Scientist: The target is a PqqD family protein from Polyangiaceae: MTEPRLPRPNPQVLFTELDDGTGVLLHLDTKFYFTLNAAAVIVWKSLAEPIAEPGVIAERITSLFRVDRETAARDVDSVLREMLEDGLVLPA

The starting minibinder is: NNEADKNGRYPVKRYEVSIEEMKEILEEAKKKGWSKEELGKKRAVFVKKEAKLVAKEDPDRTEEEAARIFTEVFNAFAEWWFKQNQ

Structure prediction before any mutation:
Amino acid sequence: MTEPRLPRPNPQVLFTELDDGTGVLLHLDTKFYFTLNAAAVIVWKSLAEPIAEPGVIAERITSLFRVDRETAARDVDSVLREMLEDGLVLPA
Amino acid sequence: NNEADKNGRYPVKRYEVSIEEMKEILEEAKKKGWSKEELGKKRAVFVKKEAKLVAKEDPDRTEEEAARIFTEVFNAFAEWWFKQNQ
């Protein structure tokens, strides 16, 4: 049995992607919207996949944005923490 | 925790939006059977108003940039709203 370690997208949050690869989240319950840079968009989209660990997301970021692994891991952790604090994602 | 130290590494920035006003626009569109063109005109009025408020409050955001974002916010909400009210 595999226990998920990543939070999951809140179904009350709407996502749309802009043509430059950035995105917007709209929280229907809190009535805030949030802008995402391109890396944060990749993080958000990855949460809808059956990915078991934040490290998988960090590797993906490293391959797409020419950022070192340590920086990518820190950014992924930071954005997930912010998303949890704002109710954009739900605890596993 | 100093926001100046974030330098674009914190991709999430929070803004308020009037979901109630967007809902009112969409309810009227449904009641009156507006075309996509007519809804687009009403959206543009809403977006221009909201973009001016954001540009006034946030020196890092132009009115044009804010309007582009609010258009996408409205479109996402409208798509969701119509699916719920078919």

All structures and binding effects here are model predictions, so experiments might show something different.

I can only afford variants that improve binding. Does a binder with arginine in place of Tyr10 and tyrosine in place of Phe77 qualify?

Colleague: It qualifies; predicted binding goes up. Loop position 10 trades a glancing contact with target Glu82 for one with Asn37, while helix position 77 still rests on target Leu26 and Leu28. Binder Pro11 gains a backbone hydrogen bond to target Asn37, which may help. Neither substitution can be credited alone, and both enter the reference, our running best.

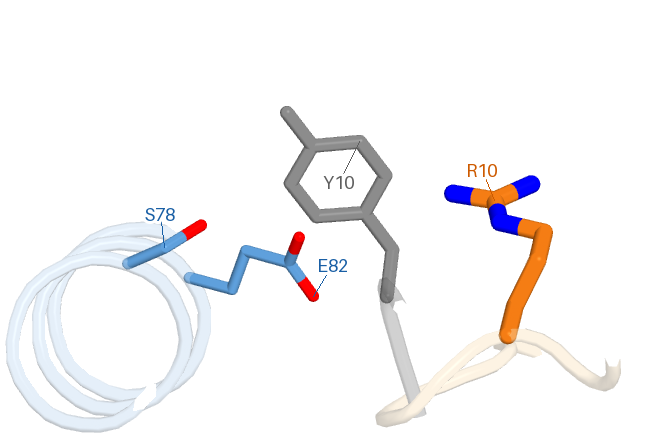
Arginine in place of Tyr10 near target Ser78 and Glu82, with the old side chain gray, the new orange and target residues blue. Only one of the repeated predictions is pictured each time, with dashes for its possible hydrogen bonds; the text counts only contacts that most of the models share.

Scientist: Do threonine in place of Ile69 and tyrosine in place of Trp80 reduce affinity relative to that reference?

Colleague: No, predicted affinity holds. On the binder's third helix, Thr69 keeps target Tyr33 but loses Thr35, and Tyr80 covers target Leu14 and Leu28 as tryptophan does. Without a gain, the reference stays.

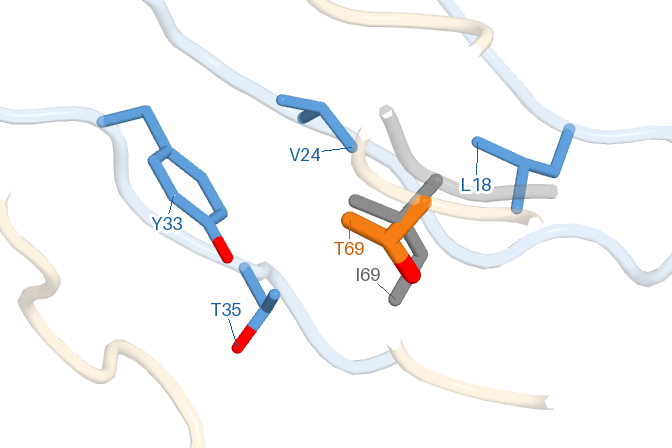
Threonine in place of Ile69, near target Leu18, Val24, Tyr33 and Thr35.

Scientist: In what direction, if any, would leucine in place of Val17 move binding?

Colleague: Downward, in the prediction. This loop residue still meets target Tyr33 and adds a backbone hydrogen bond to Lys31, but binder Val73 shifts from target Tyr33 to Val24. The longer side chain may disturb nearby packing.

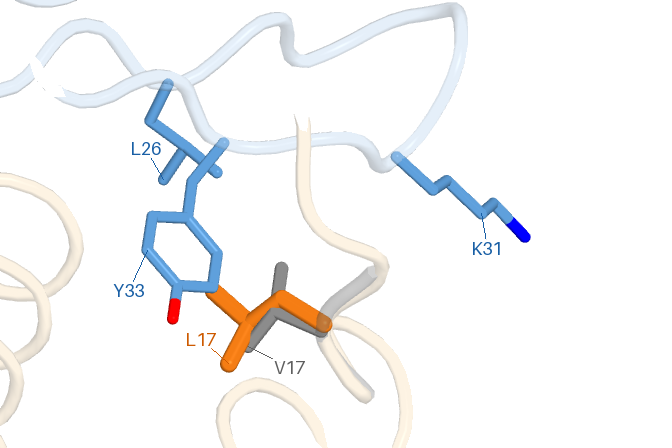
Leucine in place of Val17, near target Leu26, Lys31 and Tyr33.

Scientist: Does glutamine in place of Glu16 qualify for my budget?

Colleague: It doesn't; computed binding is flat. Either loop residue lies against target Phe32, suggesting that this contact needs no negative charge.

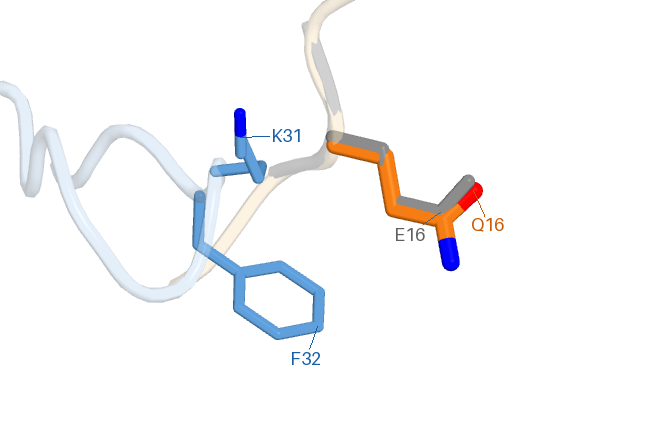
Glutamine in place of Glu16, near target Lys31 and Phe32.

Scientist: Does valine in place of Phe70 reduce affinity?

Colleague: No, it raises predicted affinity and joins the reference. Phenylalanine at this helix position presses against target Tyr33, whereas valine only grazes it. Less contact doesn't explain a gain, though the bulky ring may fit awkwardly.

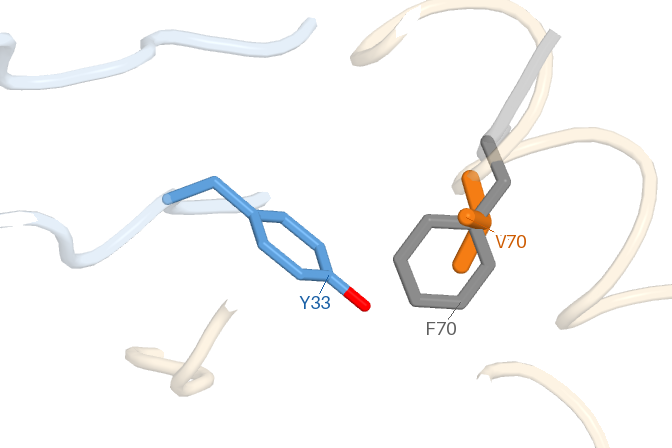
Valine in place of Phe70, near target Tyr33.

Scientist: Which way, if any, would valine in place of Asn2 and arginine in place of Tyr15 move binding?

Colleague: Sharply downward, as modelled. Loop position 2 goes from brushing target Val67 to contacting Ala39, Ile61 and Asp75. On the binder's strand, Arg15 keeps the backbone bond and packing with target Tyr33 but loses Thr35. Swapping an aromatic ring for a flexible, charged chain may be costly, though neither substitution is isolated.

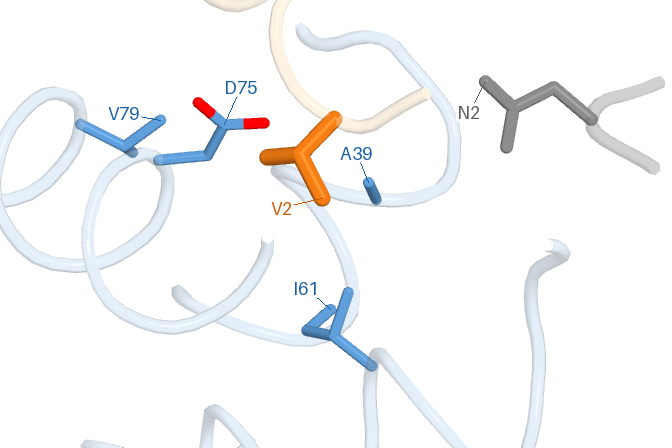
Valine in place of Asn2, near target Ala39, Ile61 and Asp75, with the old binder overlaid on the new pose.

Scientist: Do phenylalanine in place of Ile19 and tyrosine in place of Ile69 make my budget?

Colleague: They do; predicted binding rises, and both enter the reference. Phe19 keeps the loop's contacts with target Leu26, Leu28 and Lys31. Tyr69 leaves target Tyr33, keeps Thr35 and reaches Leu18, Val24 and Thr22, hydrogen bonding to the last. A ring with a polar tip plausibly suits that mixed surface, but the gain belongs to the pair.

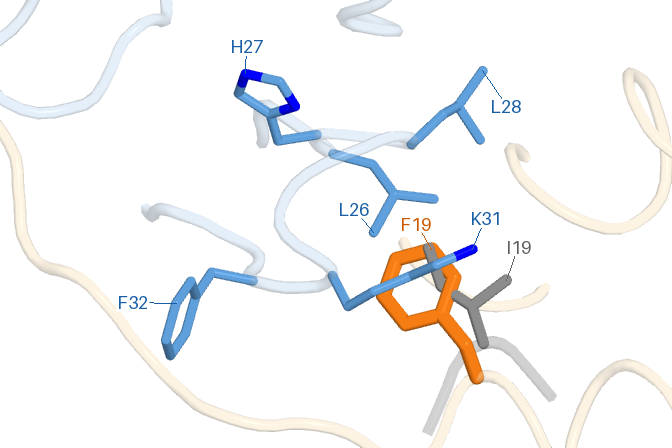
Phenylalanine in place of Ile19, near target Leu26, Leu28 and Lys31.

Scientist: Does leucine in place of Val70 weaken binding?

Colleague: No, expected affinity is about the same. Leucine restores packing with target Tyr33, and binder Phe19 picks up target Phe32. Either aliphatic residue seems acceptable, and valine stays.

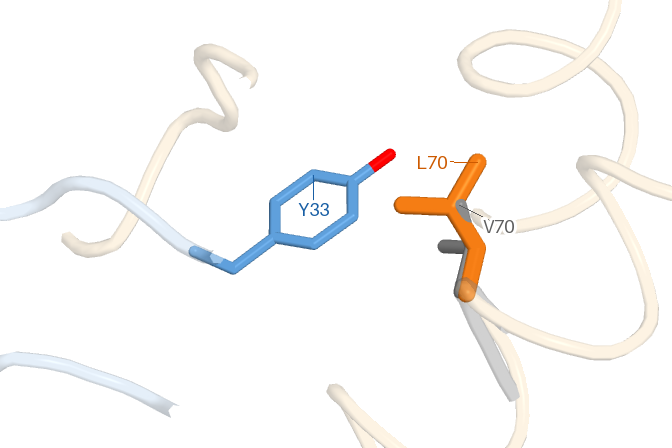
Leucine in place of Val70, near target Tyr33.

Scientist: Where, if anywhere, would glutamate in place of Arg10 and glutamine in place of Arg14 take binding?

Colleague: It stays put in the prediction. Position 10 still only skims target Asn37. On the strand, Gln14 loses the salt bridge to target Asp86 but keeps Phe32 and Phe34, while binder Val12 gains target Glu82. The bridge looks dispensable here.

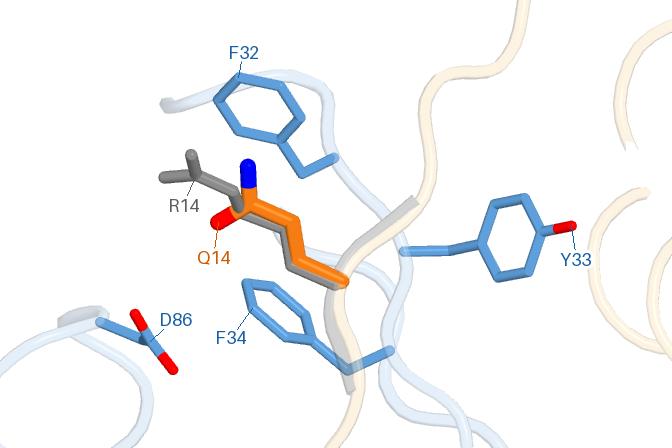
Glutamine in place of Arg14, near target Phe32, Phe34 and Asp86.

Scientist: Do serine in place of Arg61 and tyrosine in place of Arg68 qualify as an improvement?

Colleague: They don't; modelled binding is flat. Loop position 61 loses its hydrogen bond and packing with target Thr35. On the helix, Tyr68 keeps target Leu18 and hydrogen bonds to Asp20, and packing increases elsewhere. Gains and losses may cancel.

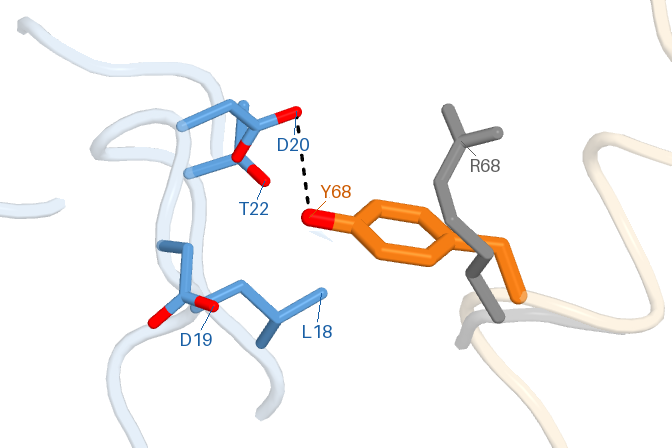
Tyrosine in place of Arg68, near target Leu18 and Asp20.

Scientist: Do alanine in place of Arg61 and isoleucine in place of Tyr77 reduce affinity?

Colleague: Yes, predicted affinity falls. Ala61 lets go of target Thr35, and Ile77 retains target Leu26 but misses Leu28. Since the previous variant tolerates losing Arg61, suspicion falls on removing the ring at 77, although both variants carry a second change.

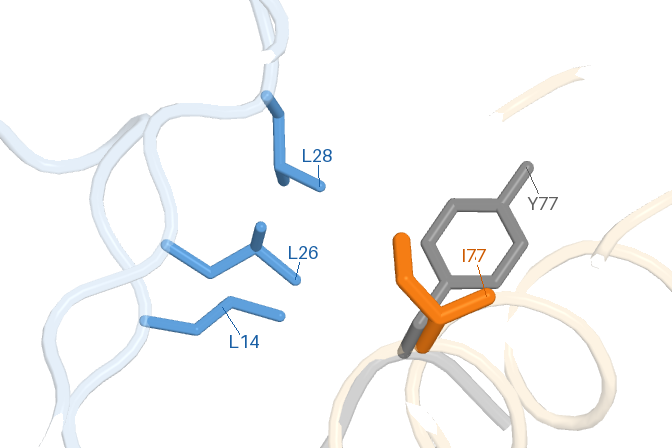
Isoleucine in place of Tyr77, near target Leu14, Leu26 and Leu28.

Scientist: In what direction, if any, would tryptophan in place of Phe19 and valine in place of Trp80 move binding?

Colleague: Neither way, as computed. Trp19 keeps target Leu26, Leu28 and Lys31. Val80 loses target Leu28 and hardly reaches Leu14, and binder Tyr77 loses both its leucine contacts. The contacts don't explain why so much lost packing is tolerated.

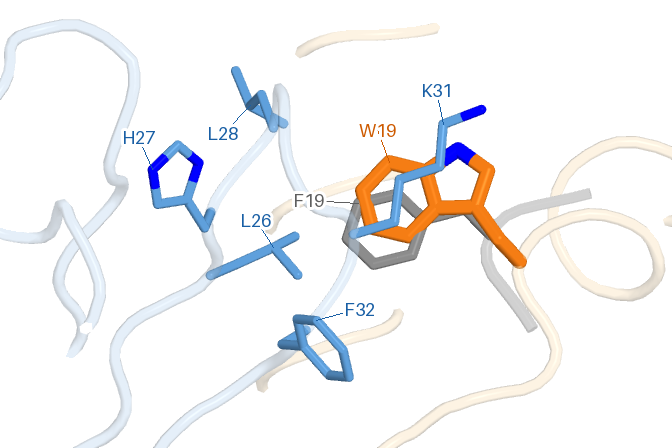
Tryptophan in place of Phe19, near target Leu26, Leu28 and Lys31.

Scientist: Would threonine in place of Pro11 and tyrosine in place of Arg68 earn a place in my budget?

Colleague: No; predicted binding is level. In the loop, Thr11 stays against target Val79 and exchanges the backbone bond with Asn37 for one with Glu82. Tyr68 again bonds to target Asp20, and binder Arg10 forms salt bridges with target Glu85 and Asp86. Such polar contacts may barely repay the cost of shedding water.

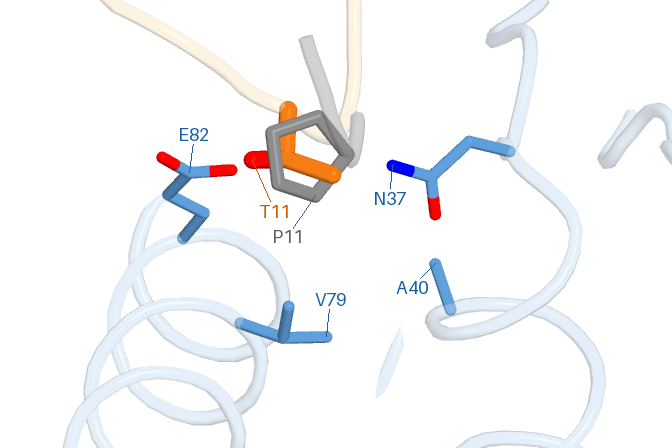
Threonine in place of Pro11, near target Asn37, Val79 and Glu82.

Scientist: Do leucine in place of Asn1 and tryptophan in place of Tyr15 lower affinity?

Colleague: No, modelled affinity holds. The previously free first residue now meets target Ala39 and Asp75. Trp15 keeps tyrosine's contacts and hydrogen bonds to target Thr35, which binder Arg61 releases. Given the arginine variant, this suggests that position 15 prefers an aromatic ring.

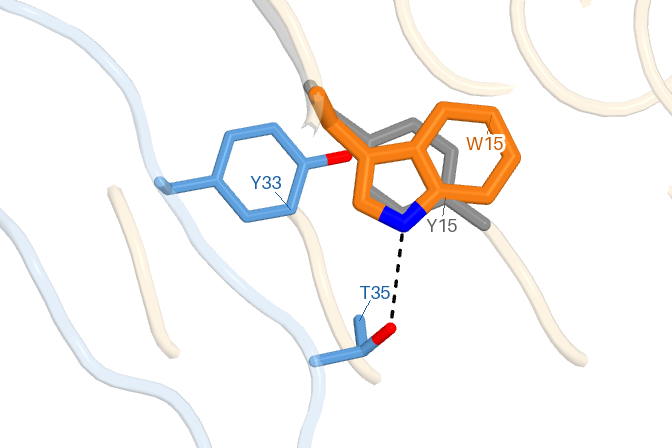
Tryptophan in place of Tyr15, near target Tyr33 and Thr35.

Scientist: Which way, if any, would aspartate in place of Arg14 and leucine in place of Trp80 shift binding?

Colleague: Far downward, in the prediction. Asp14 keeps target Phe32 but loses Phe34 and the Asp86 bridge. Leu80 loses target Leu28, and binder Val12 loses target Met83. Other variants tolerate Gln14 or Val80, so a short, negative side chain near target Asp86 is the likelier cause.

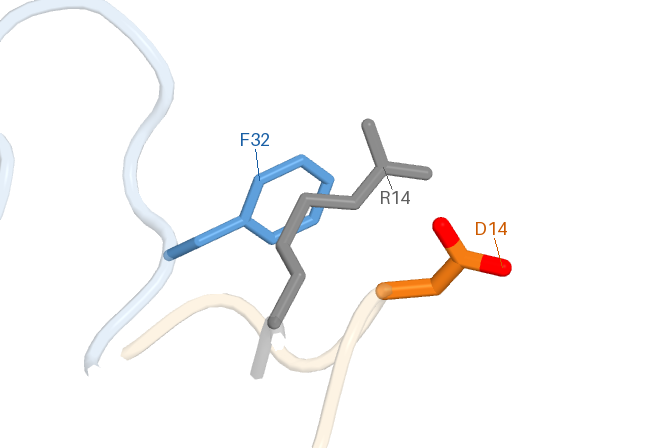
Aspartate in place of Arg14, near target Phe32, with the old binder overlaid on the new pose.

Scientist: Do arginine in place of Lys13 and leucine in place of Phe82 qualify for funding?

Colleague: They don't; expected binding is flat. Strand position 13 keeps its backbone bond to target Thr35, and helix position 82 makes no lasting target contact either way. Packing with target Met83, and between binder Tyr77 and target Leu28, lapses without evident cost.

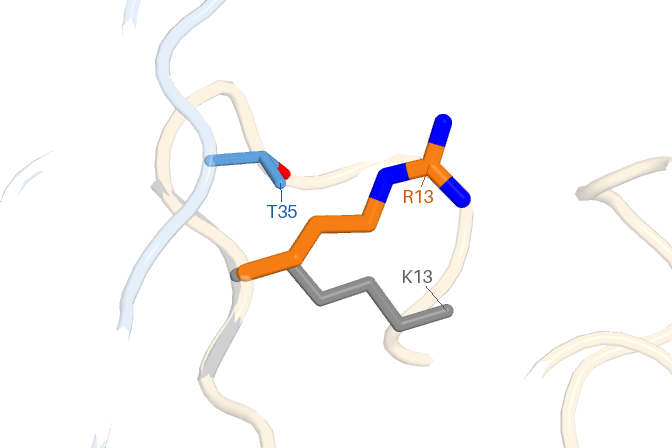
Arginine in place of Lys13, near target Thr35.

Scientist: Does histidine in place of Lys13 reduce affinity?

Colleague: No, predicted affinity stays as is. The bond to target Thr35 survives, presumably because it uses only backbone atoms. Binder Arg14 loses its salt bridge and binder Arg61 its packing with target Thr35, again suggesting that neither is essential.

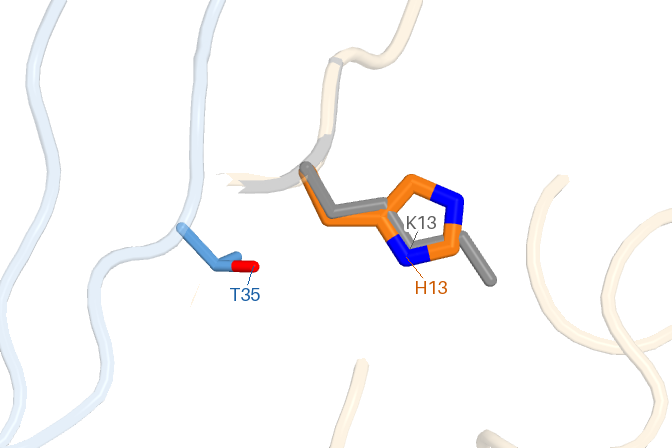
Histidine in place of Lys13, near target Thr35.

Scientist: How, if at all, would threonine in place of Lys13 and asparagine in place of Arg61 move binding?

Colleague: Computed binding stays put. Threonine, generally comfortable in strands, preserves the backbone bond to target Thr35. Asn61 disengages from that residue, and binder Val12 from target Met83, with no apparent penalty.

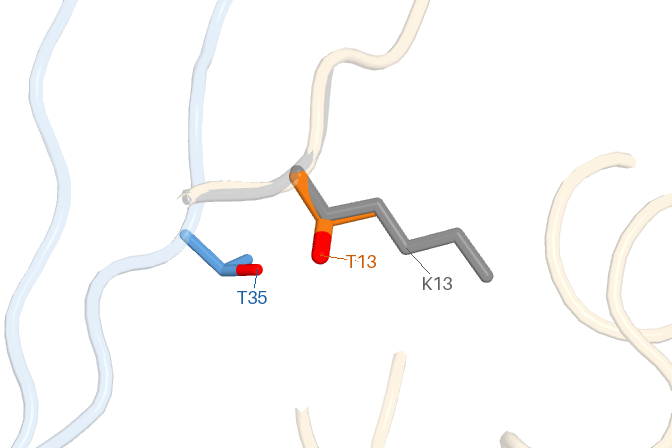
Threonine in place of Lys13, near target Thr35.

Scientist: Do leucine in place of Lys13 and glutamine in place of Val17 qualify for my budget?

Colleague: They don't; predicted binding drops steeply. Leu13 loses the backbone bond to target Thr35 and only brushes Phe32 and Tyr33. Gln17 comes away from target Tyr33, and binder Val12 and Tyr77 each lose some packing. A polar residue at 17 may loosen the strand pairing, but leucine could contribute too.

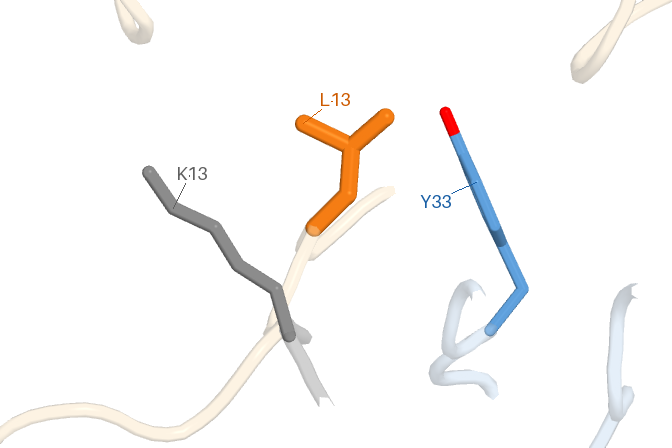
Leucine in place of Lys13, near target Tyr33, with the old binder overlaid on the new pose.

Scientist: Which design is best overall?

Colleague: The reference carrying Arg10, Phe19, Tyr69, Val70 and Tyr77. It is predicted to bind far better than the start, with a confidently modelled interface: NNEADKNGRRPVKRYEVSFEEMKEILEEAKKKGWSKEELGKKRAVFVKKEAKLVAKEDPDRTEEEAARYVTEVFNAYAEWWFKQNQ

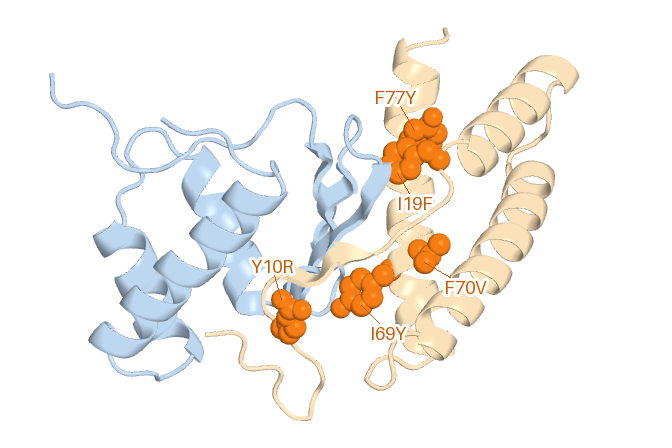
The final complex, with the target pale blue, the binder pale orange and side chains that differ from the start as orange spheres.

Scientist: What does this target want from a binder?

Colleague: The predictions favor a strand whose positions 13 and 15 pair through the backbone with target Thr35 and Tyr33. Position 13 accepts several polar side chains, while 15 fares best as an aromatic. Binder Val12 covers target Phe34 and Leu36, and arginine or glutamine at 14 spans target Phe32 and Phe34.

Beyond the strand, they favor compact valine at 17, aromatics at 19 and 77 over target Leu26 and Leu28, tyrosine at 69 reaching target Thr22, and valine or leucine at 70. Binder positions 16, 61, 68 and 80 look more forgiving.

They disfavor Leu17 and Phe70 in the binder. Asp14, Arg15, Ile77 and Gln17 with Leu13 also look worth avoiding, though that advice, like the aromatic preferences, rests on paired substitutions.